User: What is the target, and where does the binder sit on it?

Target sequence: MRRHSSTGLGELRDVRPEEAIRAFIRAGGIMRAGKGSHVNIQMPNGQSVTLVRSRADVKIGLLKDMLKRAGISQEEFLRHLGRRR

Starting binder: RRRISRRFFDRFAELMDRIVAGNERYAREFRRYARRAARAIAAEAEEDPEAAEVAALLRRFAAGRYSPAMVRRNQNRLQKYLYLFADEEEEEE

Predicted complex (target, then binder):
């Protein structure tokens, strides 16, 4: 029997900016030159996502917006995060 | 031990972007970073074919044997490998 609490929004909780950056790069993203704490990652579909390097976790709503913009499913992103088999 | 820091990665990624844009004022620094990166992963190249290929590419860059287009085509591969190699948070050891 599989646990339901390990899916959906809960699996996108507690994602640090560095983890998100790594996952987007693993998904084919390229880090672009940025300013200050902002990191721009251009994705293969031509869209860009922007992350702010801070000590706060990336807000779940922001992550979902980034995934939609990048054309990446939550399942694929979770695999790149190392949170899905 | 011979991990590259996040700060080093960030600068090198920026330098790649500058070279792809054709900004030759960054070429000397880009080549220096490429040499440092190649040296940092040299020990892994003996056991990991991907590390060997990445190191060889970085040594070519360090020697000035690249074009903006060549760097562009390899940006993701280099960043993907170097970021994983530099991720000191993956194992606390």

Reply: The target is a HicA family toxin from a type II toxin-antitoxin system. Its site spans a helical face (E18, I21, R22, I25, R26), a loop (G28, G29), a strand (I30 to A33) and the loop residue R53. The 93-residue minibinder meets it with helices 1 and 4. All structures and outcomes here are computed predictions, with no laboratory measurement behind them.

User: How does the mutant N76L+E89H compare with the start?

Reply: Binder N76, on helix 4, hydrogen-bonds to the backbone of target I25, G28 and G29, while loop residue E89 has no lasting partner. Predicted affinity is far lower, and no reliable binding mode emerges. A leucine side chain cannot make those hydrogen bonds, a plausible cause, though the pair leaves each swap's share unknown.

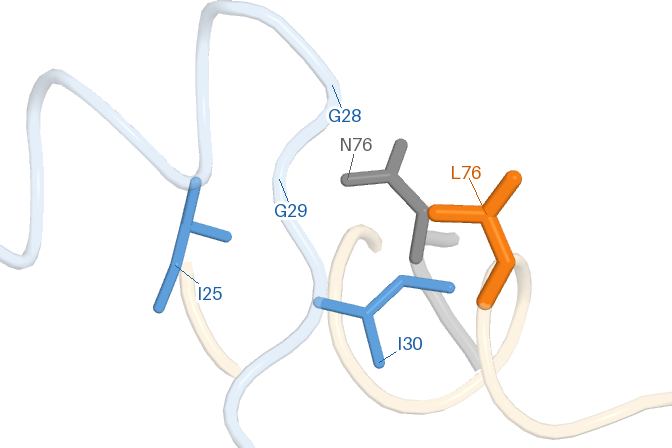
N76L beside target I25, G28, G29 and I30, with the old side chain gray, the new one orange and target residues blue. Here and below, any dashes link polar atoms that lie close in one sampled model; the text follows the consensus of the predictions, so the two can differ.

User: What about A86R?

Reply: Binder A86, on helix 4, makes no consistent contact with the target. The mutant underperforms badly in silico, and its placement becomes uncertain. The alanine has no interaction to lose, so the contacts do not explain this.

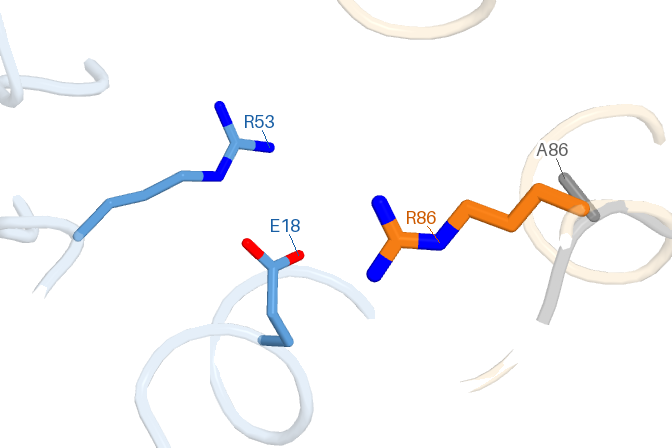
A86R overlaid near target E18 and R53.

User: And E90W?

Reply: E90 lies in a binder loop and does not steadily engage the target. Predicted affinity is much lower here too. No well-defined complex appears, for reasons the contacts leave open.

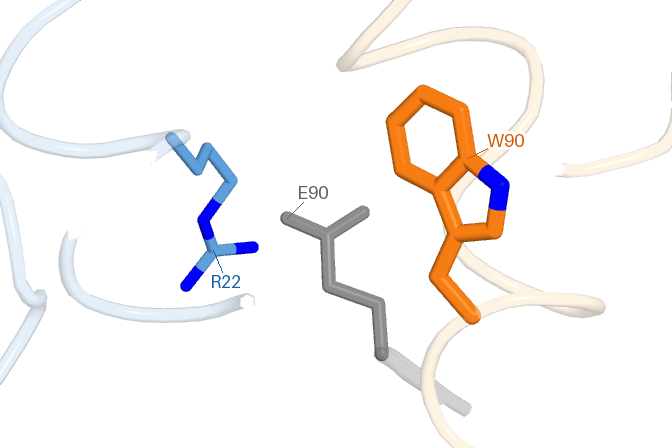
An overlay of E90W with target R22.

User: What does K80V do?

Reply: Binder K80, on helix 4, rests against target R26. With valine, the design underperforms by a wide margin in silico and has no dependable docking position. Lysine's long, flexible chain may reach along the arginine in a way that short, branched valine cannot.

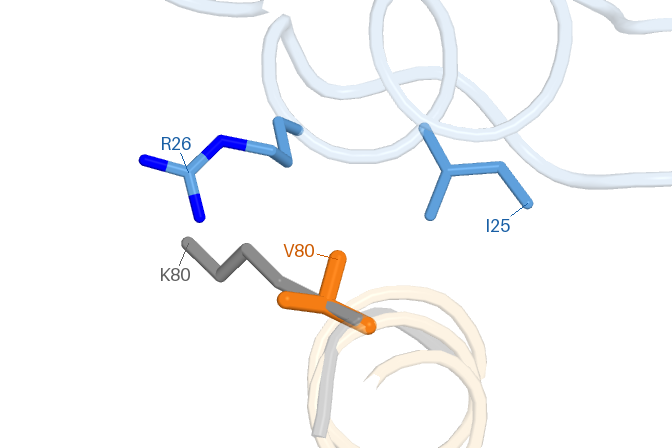
K80V overlaid beside target I25 and R26.

User: How about Q79L+E90S?

Reply: Binder Q79, on helix 4, lies against target I30 and M31 and hydrogen-bonds to the M31 backbone; binder E90 has no regular partner. The pair gives far lower predicted affinity, leaving the complex unresolved. Leucine cannot supply the polar link to the strand, which may matter, although the loop swap could contribute.

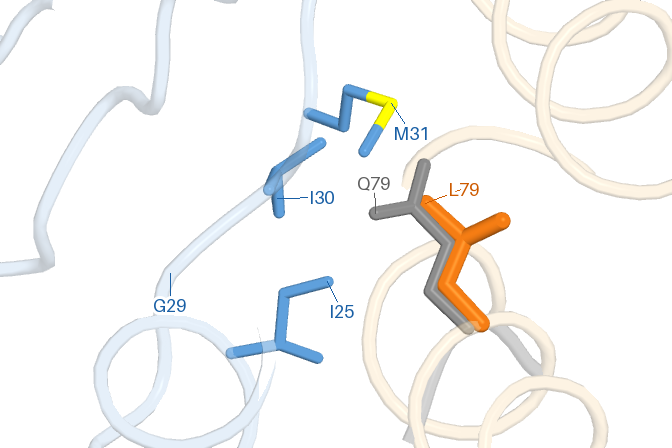
Q79L overlaid among target I25, G29, I30 and M31.

User: What happens with Y83V+E89N?

Reply: Binder Y83, on helix 4, covers target I21, R22 and I25 and hydrogen-bonds to E18, while binder E89 holds nothing steadily. In silico, this mutant underperforms heavily. Its new contacts cannot be assigned. Valine lacks both the broad ring and the hydroxyl, probably stripping away an anchor, but its effect is not separated from that of E89N.

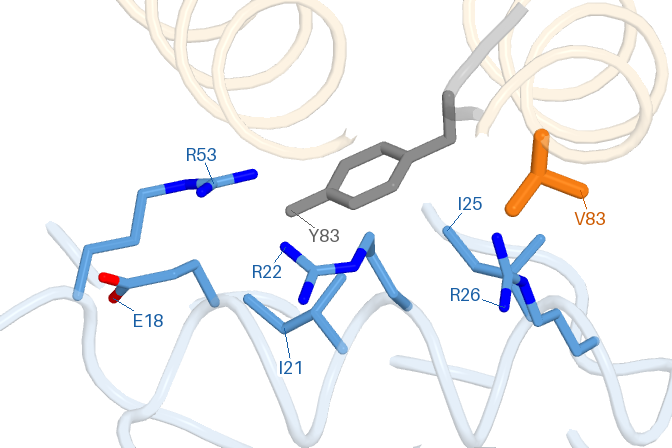
Y83V with target E18, I21, R22, I25, R26 and R53.

User: And Q75H?

Reply: Binder Q75, on helix 4, leans on target I30. Predicted affinity is sharply lower, with no trustworthy placement of the binder. A rigid ring may fit against this strand less easily than flexible glutamine.

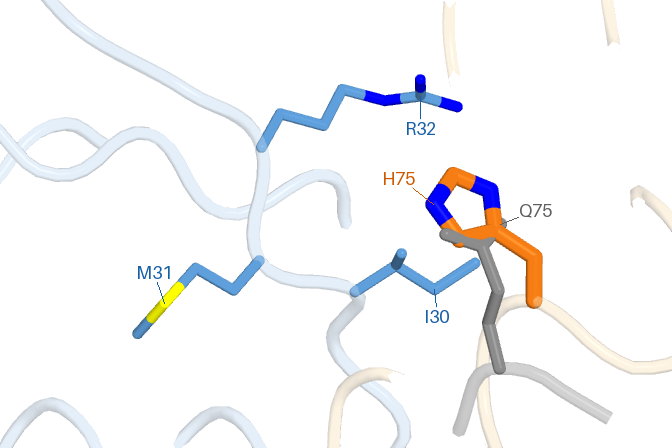
Q75H next to target I30, M31 and R32.

User: How does K80L fare?

Reply: This again replaces the binder lysine that touches target R26. It underperforms severely in silico, and the binding geometry is unclear. Leucine suits helices better than valine does, so helix preference alone is an unlikely explanation; lysine's reach or charged tip may be what counts.

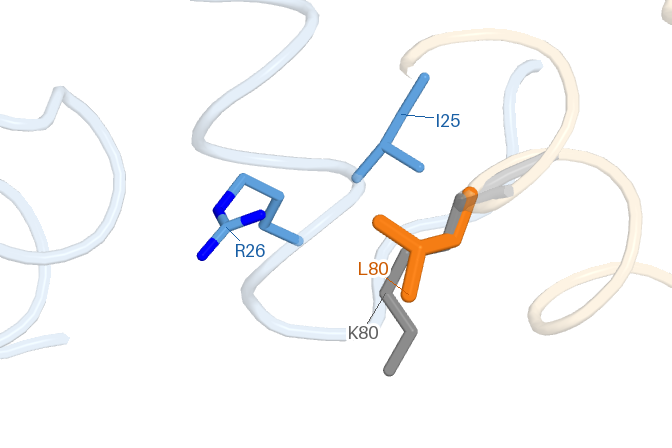
An overlay of K80L with target I25 and R26.

User: What about N76D?

Reply: The binder's asparagine bonds to the target backbone at I25, G28 and G29. Aspartate brings much lower predicted affinity and no convincing complex. It is nearly the same shape, but its charged side chain cannot donate hydrogen bonds. That suggests the backbone carbonyls at the end of the target helix need a donor, which leucine also lacks.

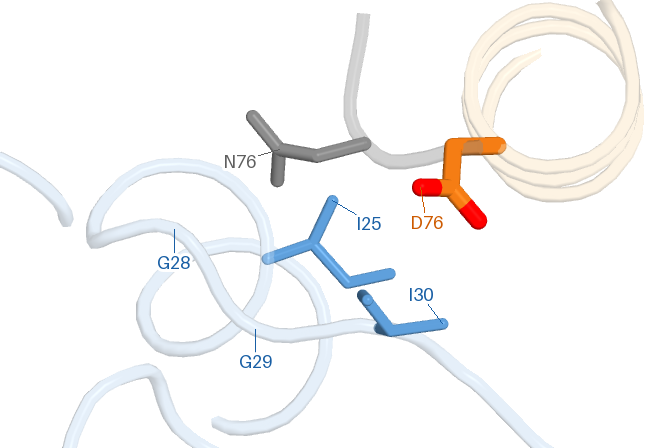
N76D beside target I25, G28, G29 and I30.

User: What comes of Q75Y+Q79L?

Reply: Both binder glutamines touch target I30, and Q79 also holds M31 through packing and a backbone hydrogen bond. The mutant greatly underperforms in silico, without a settled position on the target. Added bulk at 75, the missing amide at 79, or both could be responsible.

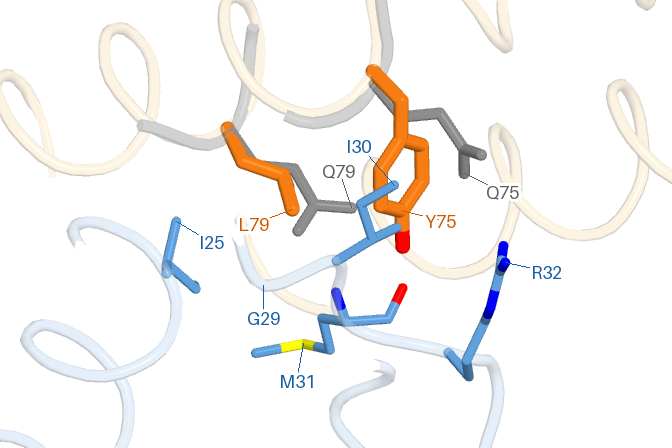
Q75Y+Q79L overlaid with target I25, G29, I30, M31 and R32.

User: And E89G?

Reply: Binder E89 sits in a loop with no persistent target contact. Predicted affinity is higher, so this mutant replaces the start as the current lead. Glycine gains no steady contact either, so the contacts offer no explanation. Removing a charge from the acidic tail or freeing its backbone might help indirectly.

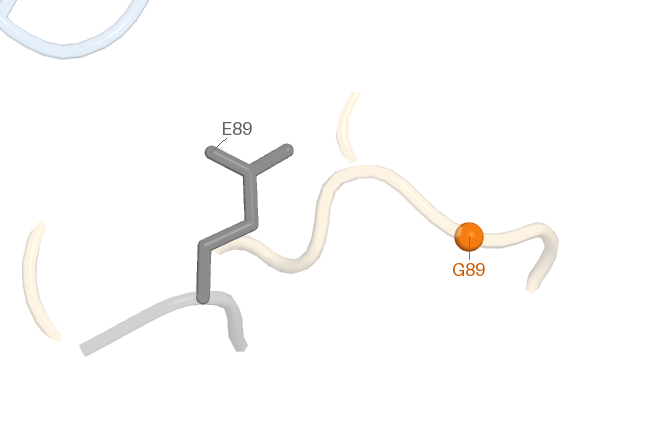
E89G in overlay, with no target residue near enough to draw.

User: What does Q79G do on that background?

Reply: Binder Q79 still contacts target I30 and M31, including the M31 backbone. Against the current lead, predicted affinity is far lower, and the binder cannot be placed with confidence. Glycine removes the side chain and may loosen the helix. Together with the Q79L mutants, this points to a need for the glutamine amide.

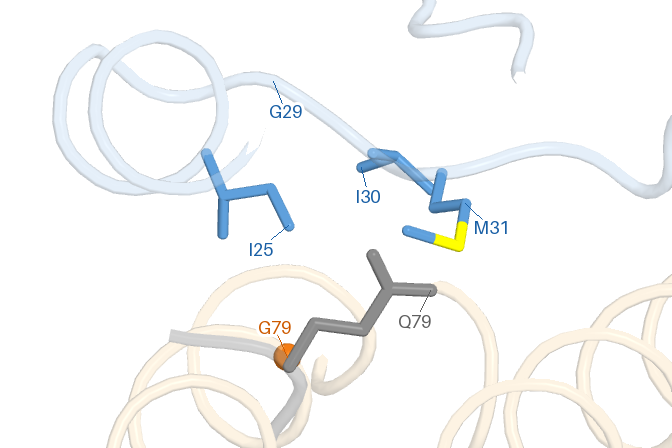
Q79G overlaid near target I25, G29, I30 and M31.

User: How about R6K+K80D?

Reply: Binder R6, on helix 1, forms a salt bridge with target E18 and touches the like-charged R53; binder K80 lies along target R26. The combination underperforms steeply in silico and yields no credible arrangement. Aspartate might seem a natural partner for R26, but like valine and leucine it lacks lysine's length and positive tip. R6K may share the blame.

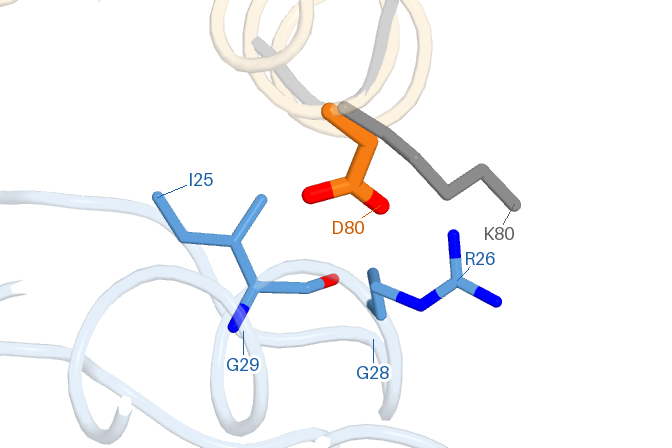
K80D overlaid with target I25, R26, G28 and G29.

User: What happens with D17M+L84D?

Reply: Binder D17, on helix 1, makes a salt bridge with target R32, while binder L84, on helix 4, only grazes target R22. This mutant outperforms the current lead in silico, and both swaps carry forward alongside E89G. M17 gives up the salt bridge but lies against target R32 and A33, and D84 forms salt bridges with target R22 and R26. An acid suits those neighboring arginines and may drive the gain, though neither swap is seen alone.

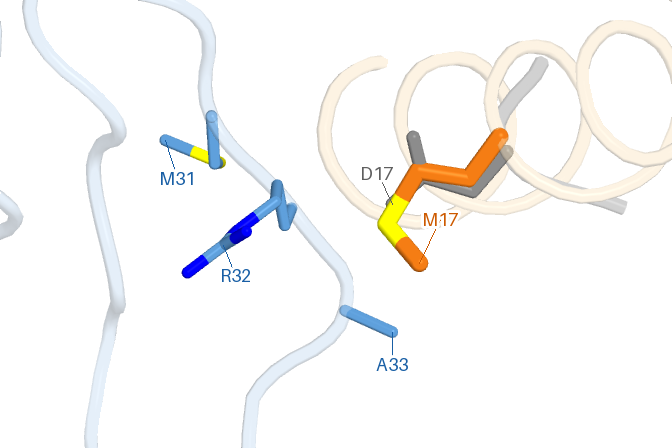
D17M beside target M31, R32 and A33.

User: What does A86R do in this design?

Reply: Binder A86 still has no steady partner on the target. This time predicted affinity is higher, and the swap joins the current lead. R86 forms a salt bridge with target E18. Along helix 1, binder D10 now touches target A33, binder E14 and M17 lose that contact, and binder A13 leaves target M31. Since the same swap does so poorly in the starting design, the bridge may pay off only once the intervening swaps have steadied the complex.

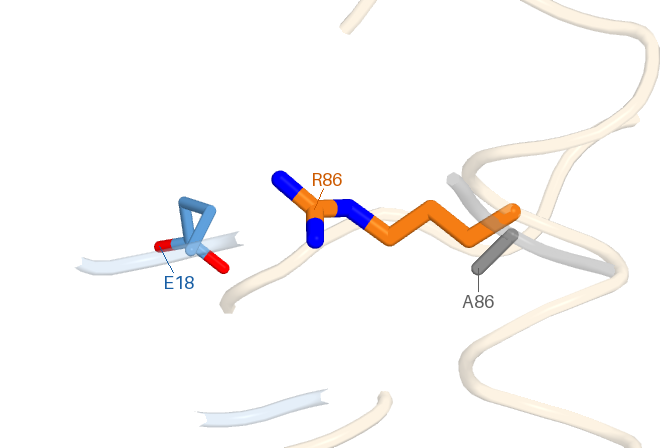
A86R with target E18.

User: And R6A?

Reply: In the current lead, binder R6 rests against target R53 despite their shared positive charge. Alanine gives lower predicted affinity, so the arginine stays. A6 makes no lasting contact, suggesting that the long side chain's packing is worth more than relief from repulsion.

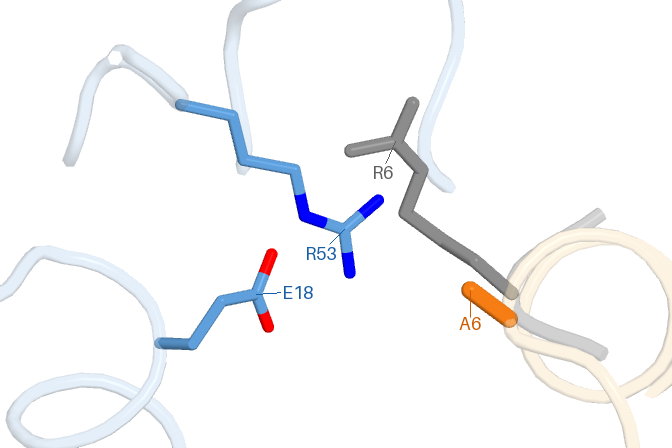
R6A near target E18 and R53.

User: How does D10E+Q75Y fare?

Reply: Binder D10 touches target A33 and forms a salt bridge with R53, while binder Q75 meets target I30. The mutant underperforms the current lead drastically in silico, with no clear binding mode. Glutamate's extra length could misplace the charge, and every mutant with a ring at 75 does poorly, but the two effects cannot be separated.

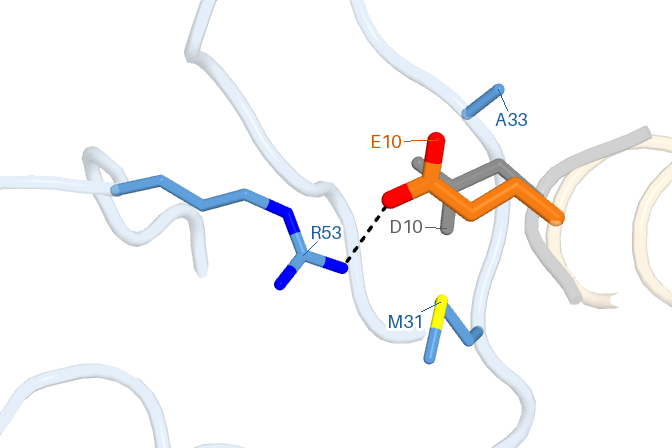
D10E with target M31, A33 and R53.

User: Which design ranks highest overall?

Reply: It is D17M+L84D+A86R+E89G, with a confidently modelled interface and far higher predicted affinity than the start.

Its sequence: RRRISRRFFDRFAELMMRIVAGNERYAREFRRYARRAARAIAAEAEEDPEAAEVAALLRRFAAGRYSPAMVRRNQNRLQKYLYDFRDEGEEEE

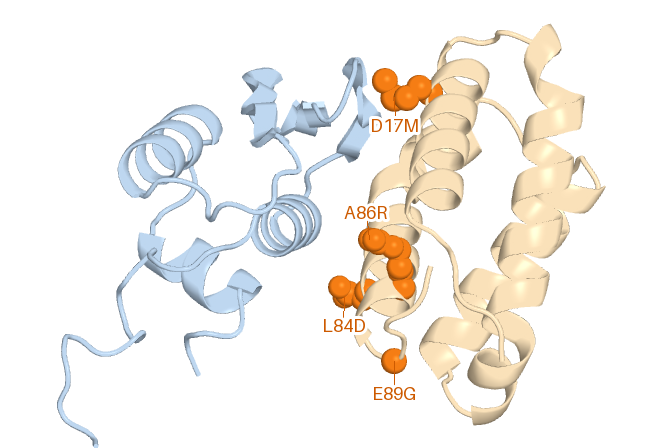
The whole final complex, with the target pale blue, the binder pale orange and side chains that differ from the start as orange spheres.

User: What does this target want from a binder?

Reply: The predictions favor a helix 4 that offers amides to the target's backbone: N76 at the loop after its helix, and Q79 at M31. They also favor tyrosine at 83, whose ring covers target I21, R22 and I25 while its hydroxyl reaches E18. Flexible Q75 and long K80 fit against target I30 and R26. Around these, complementary charges appear useful, with an acid at 84 for target R22 and R26 and, once the other retained swaps are present, arginine at 86 for target E18.

On helix 1, the favored design sets R6 and D10 against target R53, F9 against M31 and M17 against R32. Glycine at binder position 89 helps without any steady contact.

The predictions argue against losing the amides at 76 and 79, putting rings at 75, shortening 6 or 80, and probably shrinking 83. Even positions outside the interface call for care, as tryptophan at 90 shows.